Side-chain variants of a minibinder against a DUF6455 domain-containing protein

The target was a DUF6455 domain-containing protein from Paracoccaceae, with the sequence: MGFLKKLDQHSDLIGSMAETVHADLAEALMFGRIQGQELRNAVLVCMGCEGSGDCRNWMDAHGHDADTPPAYCRNSGMLARAKSH

The starting design was a minibinder of 79 residues, with the sequence: QTPSERLFLRMREAYGLSVDEKIEAIRRLYAIFEALMIELYRRAVRSGDPELEAFSRRRLAAFQRANRREMERIIRLVQ

A model of the two together, with the target as the first chain:
């Protein structure tokens, strides 16, 4: 898989996970709960994750019942910060 | 060097990217934040609050200028 395609896929994956766990990334950026560099870093971190297939399956199984990402998600800290006030 | 510069330079070596691939990756990474800021502006327009809309438009314009300057700096760094 080409690097740019993987970058796009993991950008989408982070967006989908944020929706799944009810983390509003736009609001989080507006209120400074996360910074733009954290989000760019999160994409690159996600590209190094070997659990992306499991991640999609997890979201399909838990998509309307989850408040936190699965334990293996390397971006759980960023997502938690995005939800906090 | 900023943390962003260090991370992207290390990523370059790990993936063996061409110069063109590096530039395109940088553009996509900087577009992510811009897309979210555009969504914030669109929410302000939908709110019907003209003061919020005007404020959000100014913030978006300022962000777009700063984001482009930073992106262009990173692009020069990787060439």
């Amino acid at each position: 898989m080409g690097f740019l395609k993987k970058l796009d896929q993991h950008s989408d994956l982070i967006g989908s996970m944020a929706e799944t766990v009810h983390a509003d990334l736009a609001e989080a950026l507006m209120f400074g709960r996360i910074q733009g560099q954290e989000l760019r870093n999160a994409v690159l971190v996600c590209m190094g994750c070997e659990g992306s297939g499991d991640c999609r399956n997890w979201m399909d199984a838990h998509g309307h019942d989850a408040d936190t990402p699965p334990a293996y998600c390397r971006n759980s800290g960023m997502l938690a910060r995005a939800k906090s006030h | 060097q900023t943390p962003s510069e260090r991370l992207f330079l290390r990523m370059r070596e790990a993936y063996g990217l061409s110069v063109d691939e590096k530039i395109e990756a940088i553009r996509r990474l900087y577009a992510i934040f811009e897309a979210l800021m555009i969504e914030l502006y669109r929410r302000a327009v939908r709110s019907g609050d003209p003061e919020l809309e005007a404020f959000s438009r100014r913030r978006l314009a300022a962000f777009q200028r700063a984001n482009r300057r930073e992106m262009e700096r990173i692009i020069r760094l990787v060439q």

The site on the target was largely helical and drew on three stretches of chain. One included Phe3, Leu4, Leu7 and Asp8, another ran from Asp24 to Gly32, and a third extended from Gly36 through Arg40 and Leu44 to Met47. All structures and outcomes described here were computed predictions, and none was measured by experiment. Each step was compared with the incumbent, the best design up to that point.

The first step, p.Leu29Asp, replaced a leucine in the binder's second helix that lay against target Leu7, Arg40 and Val43. Judged against the incumbent, the variant's predicted hold on the target was far looser, and the edit was dropped. No reliable binding pose emerged, probably because a carboxylate is costly to bury among largely hydrophobic neighbours, even with an arginine nearby.

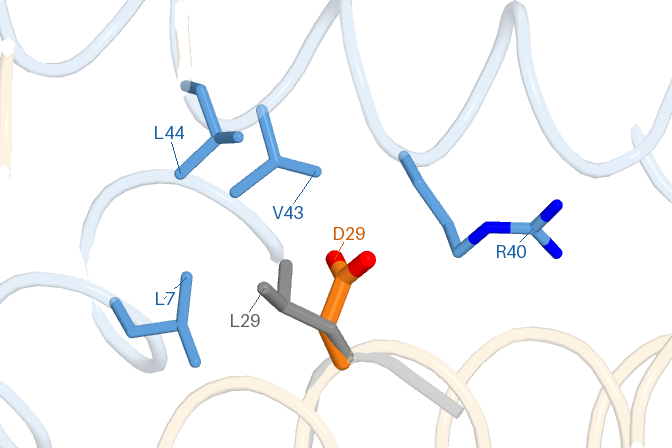
The edit p.Leu29Asp beside target Leu7, Arg40, Val43 and Leu44, with the old side chain in gray, the new one in orange and target residues in blue. Throughout, dashed lines are the polar contacts of just the one model drawn; only those that persist from model to model count as bonds in the text.

Step two, p.Glu24Tyr, changed a second-helix glutamate that rested on target Leu4. Predicted affinity was greatly diminished, and the incumbent stood. The tyrosine still met target Leu4, but contacts shifted along the helix, and binder Arg28 no longer packed against target Asp8. Since other contacts were gained, these shifts did not readily explain so large a decline.

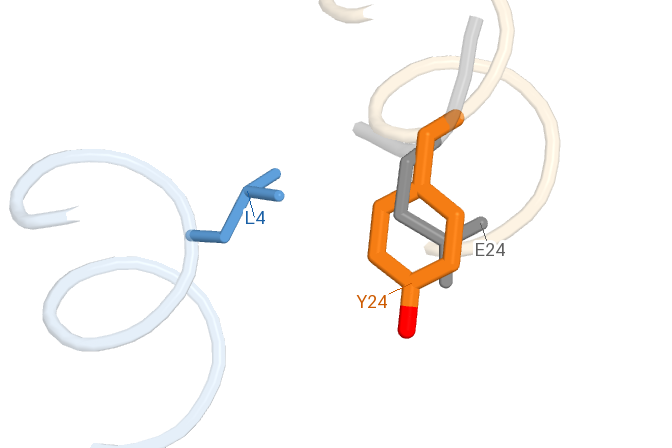
The edit p.Glu24Tyr beside target Leu4.

In step three, p.Leu7Trp enlarged a first-helix residue that touched target Asn41 and Leu44. Affinity was expected to decrease sharply, and the edit was discarded. The variant could not be placed on the target with confidence, which suggested that the indole was too bulky for the space the leucine had filled.

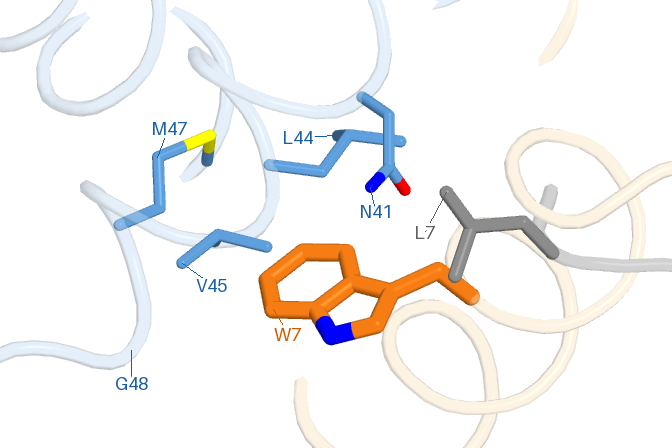
The edit p.Leu7Trp with target Asn41, Leu44, Val45, Met47 and Gly48.

Step four, p.Phe33Pro, removed an aromatic ring in the second helix that contacted target Leu29 and Gly36. When introduced into this binder, the edit greatly improved modelled binding, and the variant became the incumbent. The proline sat against target Gly36 and Leu39, while binder Met37 gained target Leu29 and Met30, although some neighbouring contacts were lost. Proline usually strains a helix, so the benefit plausibly came from its smaller size, which may have let the helices settle together.

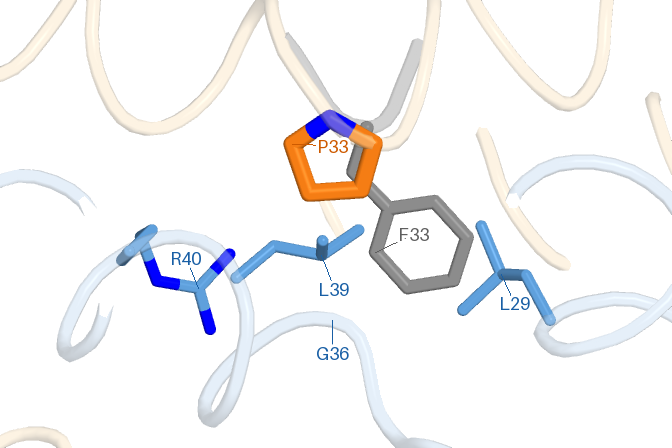
The edit p.Phe33Pro among target Leu29, Gly36, Leu39 and Arg40.

One turn further along, step five made p.Leu36Met, where the leucine touched target Leu25 and Ala26. The predicted hold was neither appreciably firmer nor looser, so leucine stayed. Methionine kept both partners and also reached target Leu29 and Leu39, but the cost of ordering its flexible chain may have offset the extra packing.

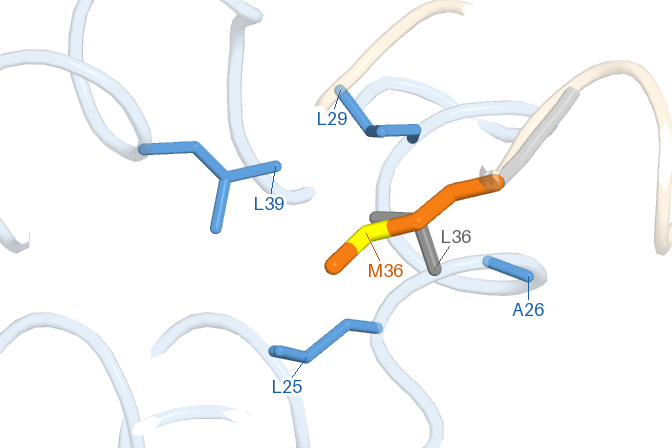
The edit p.Leu36Met with target Leu25, Ala26, Leu29 and Leu39.

Step six was p.Glu24Lys + p.Leu29Val. The glutamate had rested on target Leu4, and the leucine on target Leu7, Arg40 and Val43. Computed affinity was diminished versus the incumbent, and neither edit was kept. The lysine only grazed target Leu4, and the valine fell short of target Val43. A shorter, branched side chain may have filled this patch less well, but the effect could not be separated from that of the charge reversal.

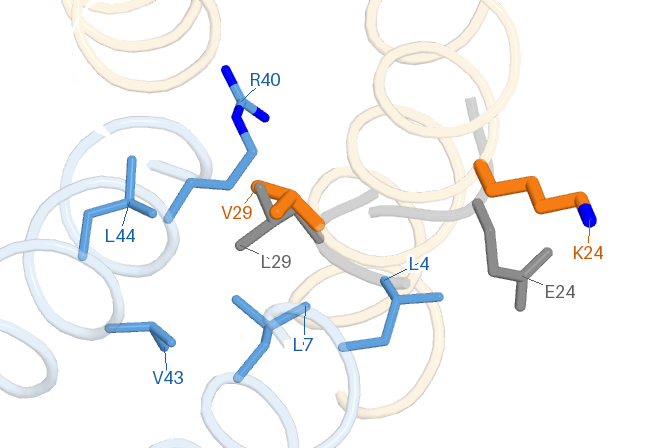
The edits p.Glu24Lys + p.Leu29Val with target Leu4, Leu7, Arg40, Val43 and Leu44.

In step seven, p.Glu21Ile altered a second-helix residue that only brushed target Leu4. Affinity was expected to stay about where it was, and the incumbent remained. Isoleucine made fuller contact with that leucine, but added packing at this apparently peripheral position seemed to be worth little.

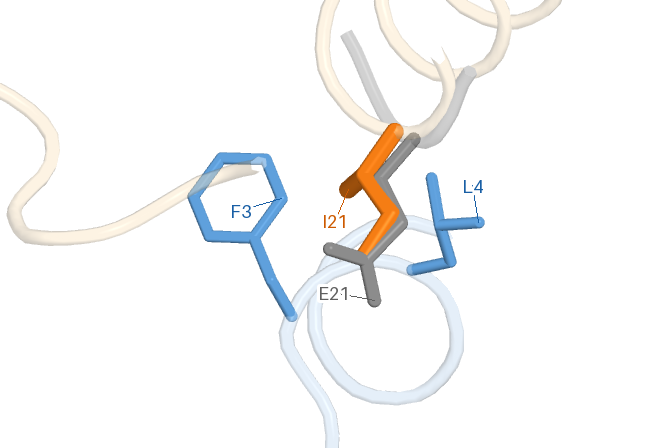
The edit p.Glu21Ile near target Phe3 and Leu4.

Step eight, p.Leu40Ala, shortened a second-helix side chain lying against target Ala26 and Met30. The edit improved predicted binding and was carried forward alongside Pro33. Alanine retained both contacts. Elsewhere, binder Leu29 reached target Leu44, binder Leu36 regained target Leu29, and binder Phe55 met target Phe31, although binder Arg28 lost its packing on target Asp8. Removing bulk probably allowed a closer fit across the wider interface.

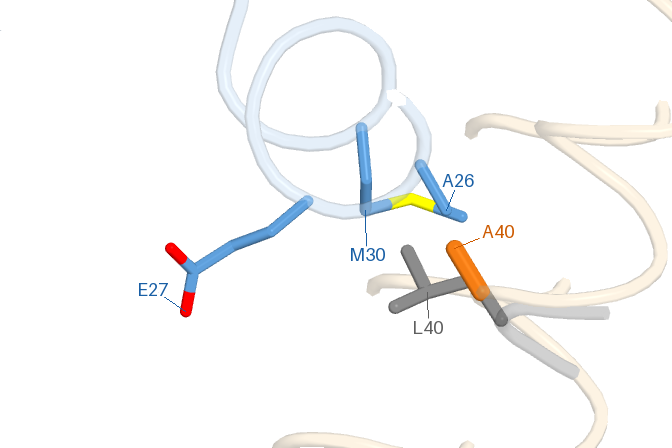
The edit p.Leu40Ala beside target Ala26, Glu27 and Met30.

Step nine, p.Phe8Met, concerned a first-helix residue that then had no consistent contact with the target. Judged against the incumbent, the modelled hold was much the same, and phenylalanine was retained. Methionine made only glancing contact with target Leu44, presumably too little to matter.

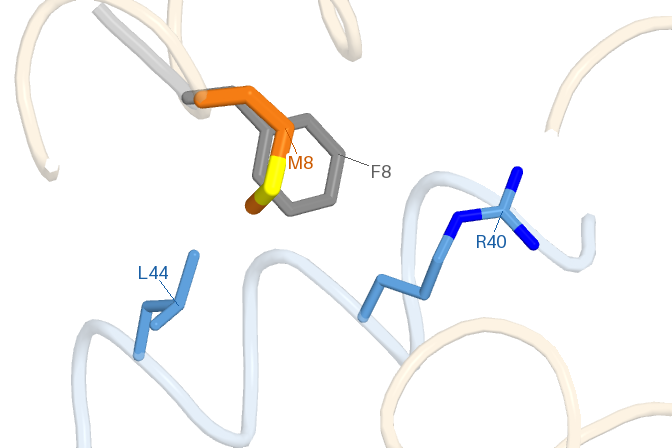
The edit p.Phe8Met near target Arg40 and Leu44.

Step ten combined p.Arg12Phe + p.Leu29Trp. The first-helix arginine had no stable partner on the target, whereas the leucine touched target Leu7, Arg40, Val43 and Leu44. Predicted affinity improved over the incumbent, and both edits were adopted. The new phenylalanine packed against target Phe3, while the tryptophan lay on target Arg40 and Leu44 and donated a hydrogen bond to the Arg40 backbone. Binder Phe8 also gained target Phe3, and binder Ser4 bonded to target Asn41, though binder Asn67 lost its hydrogen bond to target Arg40. The aromatic cluster, the indole or both could have accounted for the gain, as neither edit was tested alone.

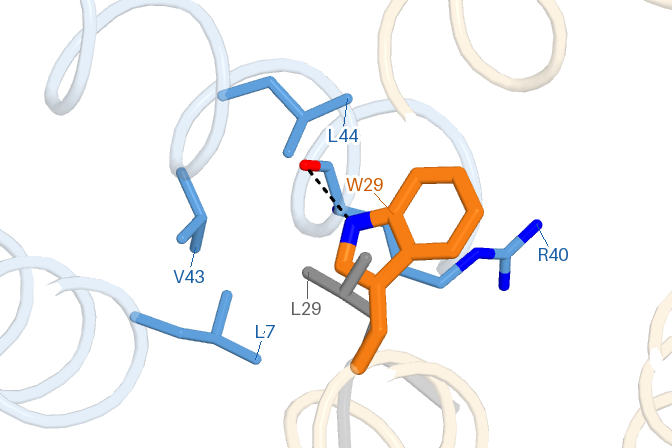
The edit p.Leu29Trp with target Leu7, Arg40, Val43 and Leu44.

Step eleven made p.Phe8Tyr + p.Tyr15Leu in the first helix. By then binder Phe8 touched target Phe3, Leu7 and Leu44, while binder Tyr15 lay on target Phe3 and hydrogen-bonded to target Lys6. Affinity was expected to decrease, and the pair was set aside. The new tyrosine kept only target Leu44, and the leucine still met target Phe3 but could not supply the hydrogen bond. Binder Leu17, in a loop, also lost target Phe3. Thinner packing around that ring and the missing bond were plausible causes, though neither edit could be singled out.

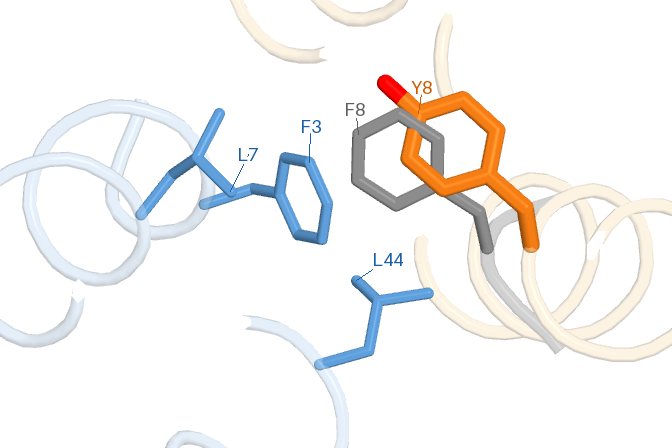
The edit p.Phe8Tyr with target Phe3, Leu7 and Leu44.

In step twelve, p.Phe63Tyr added a hydroxyl to a third-helix ring that scarcely reached target Gly36. The edit had no clear effect on computed binding and was not kept. Tyrosine merely skimmed target Gly36 and Arg40, and its hydroxyl apparently found no useful partner.

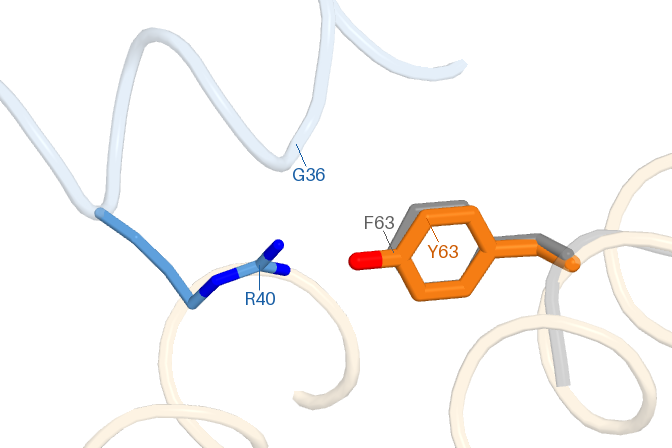
The edit p.Phe63Tyr near target Gly36 and Arg40.

Step thirteen, p.Ser56Ala, changed a third-helix serine that abutted target Met30. The predicted hold was about as firm as the incumbent's, and serine stayed. Alanine made the same contact, suggesting that the hydroxyl contributed little against this nonpolar side chain.

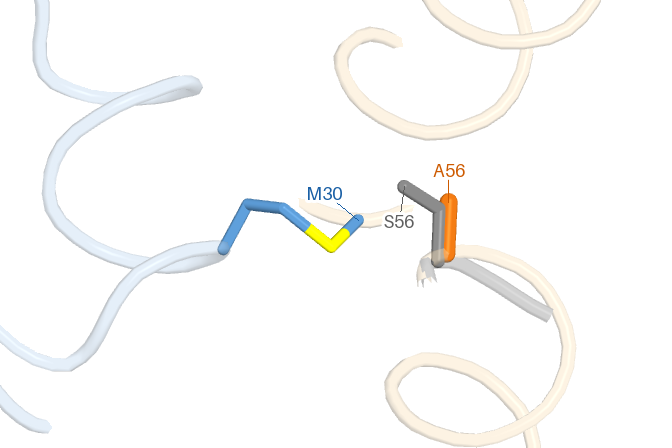
The edit p.Ser56Ala beside target Met30.

Step fourteen, p.Tyr30His, exchanged a second-helix ring that lay against target Arg40. Predicted affinity was essentially retained, and the incumbent stood. Histidine packed on the same arginine, and binder Asn67 recovered its hydrogen bond to it. Either flat ring seemed an adequate surface for this residue.

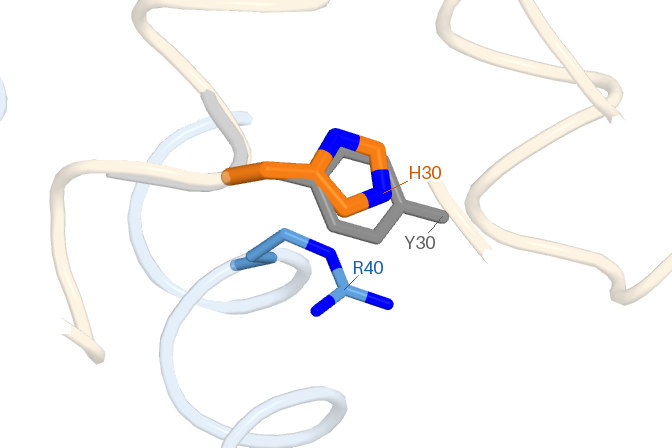
The edit p.Tyr30His beside target Arg40.

Step fifteen was p.Glu39Leu + p.Arg59Phe. The second-helix glutamate lightly touched target Ala26, while the third-helix arginine packed on target Met30 and hydrogen-bonded to the backbone of target Leu29 and Met30. Affinity was expected to stay roughly level, and the pair was not adopted. Leucine sat more fully on target Ala26, and phenylalanine kept target Met30 without the hydrogen bonds. The gain and loss may have cancelled, or both may have been small.

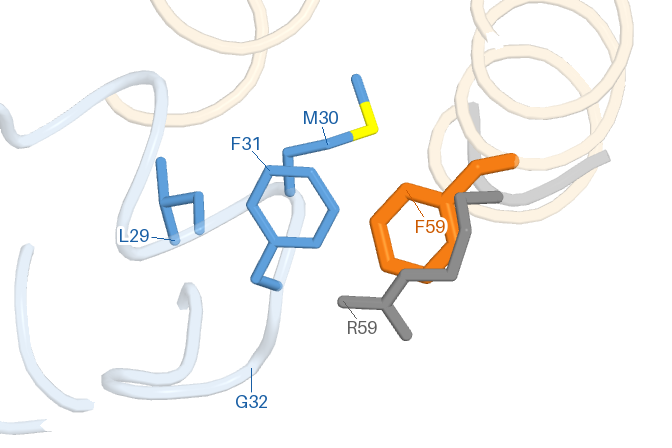
The edit p.Arg59Phe with target Leu29, Met30, Phe31 and Gly32.

In step sixteen, p.Pro33Ala replaced the proline, which now rested on target Gly36 and Arg40. The edit left modelled binding about unchanged, and proline remained. Alanine touched target Leu29 instead. Its comparable showing supported the inference that the earlier gain had come from removing the phenylalanine's bulk more than from any special property of proline.

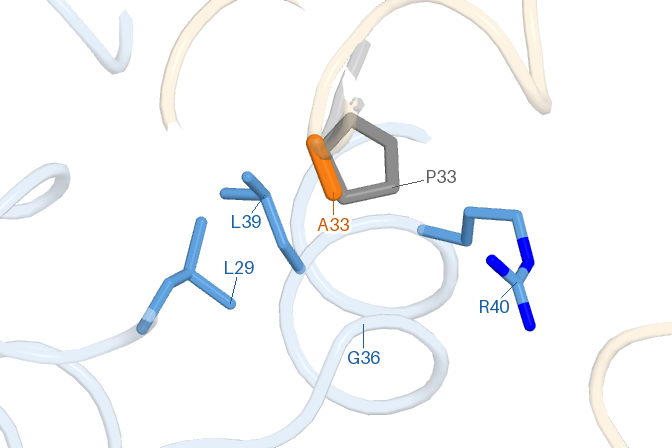
The edit p.Pro33Ala among target Leu29, Gly36, Leu39 and Arg40.

Step seventeen, p.Ile32Lys, put a charge where a second-helix isoleucine met target Ser11, Leu39 and Val43. The predicted hold was neither clearly firmer nor looser, and isoleucine was kept. Lysine only brushed target Ser11, and the contacts of binder Pro33 shifted. The contacts did not explain this tolerance, although the long side chain may have carried its charge toward solvent.

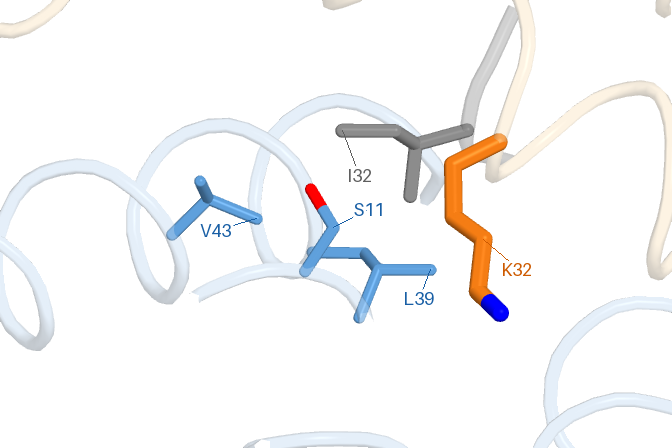
The edit p.Ile32Lys with target Ser11, Leu39 and Val43.

Step eighteen paired p.Trp29Phe + p.Leu36Gln. The tryptophan had covered target Arg40 and Leu44 and bonded to the Arg40 backbone, while the leucine had touched target Leu25, Ala26 and Leu29. Computed affinity was broadly retained, and the incumbent was not displaced. Phenylalanine preserved the packing without the hydrogen bond, whereas glutamine kept target Leu25 and Leu29 and bonded to the backbone of target Ala26. Either the indole's bond was dispensable or the new one compensated for it, and the pair could not distinguish these readings.

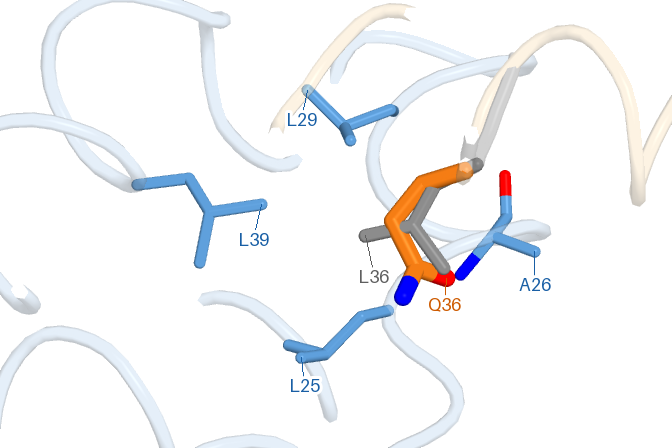
The edit p.Leu36Gln with target Leu25, Ala26, Leu29 and Leu39.

The best design overall was the incumbent from step ten, p.Arg12Phe + p.Leu29Trp + p.Phe33Pro + p.Leu40Ala, which the predictions ranked far above the start and whose interface was modelled with confidence. Its sequence was: QTPSERLFLRMFEAYGLSVDEKIEAIRRWYAIPEALMIEAYRRAVRSGDPELEAFSRRRLAAFQRANRREMERIIRLVQ

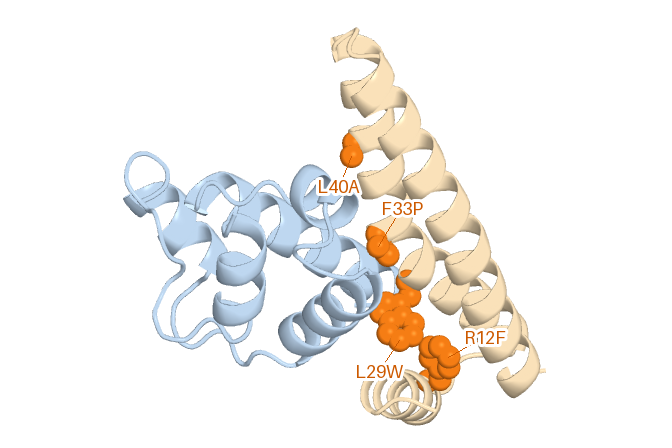
The whole final complex, with the target in pale blue, the binder in pale orange and the side chains that differ from the start as orange spheres.

Taken together, the predictions favored a second helix with compact residues at binder positions 33 and 40: proline or alanine at 33, near target Gly36, and alanine at 40, against target Ala26 and Met30. At binder position 29 they favored a large hydrophobic side chain over target Arg40 and Leu44, although the aromatic residues there were assessed only in pairs of edits. In the first helix, the preferred arrangement gathered binder Phe8, Met11, Phe12 and Tyr15 around target Phe3, with binder Leu7 on target Leu44. Salt bridges from binder Arg28 to target Asp8 and from binder Arg43 to target Asp24 flanked this packing, but neither arginine was varied.

The predictions argued most strongly against aspartate at binder position 29, tryptophan at 7, tyrosine in place of glutamate at 24 and phenylalanine at 33. They also disfavored the pairs p.Glu24Lys + p.Leu29Val and p.Phe8Tyr + p.Tyr15Leu. Binder positions 21, 30, 32, 36, 39, 56, 59 and 63 tolerated the substitutions tried without clear benefit. What the predictions favored on this target was a side chain sized to its place, and added contact alone was often not enough.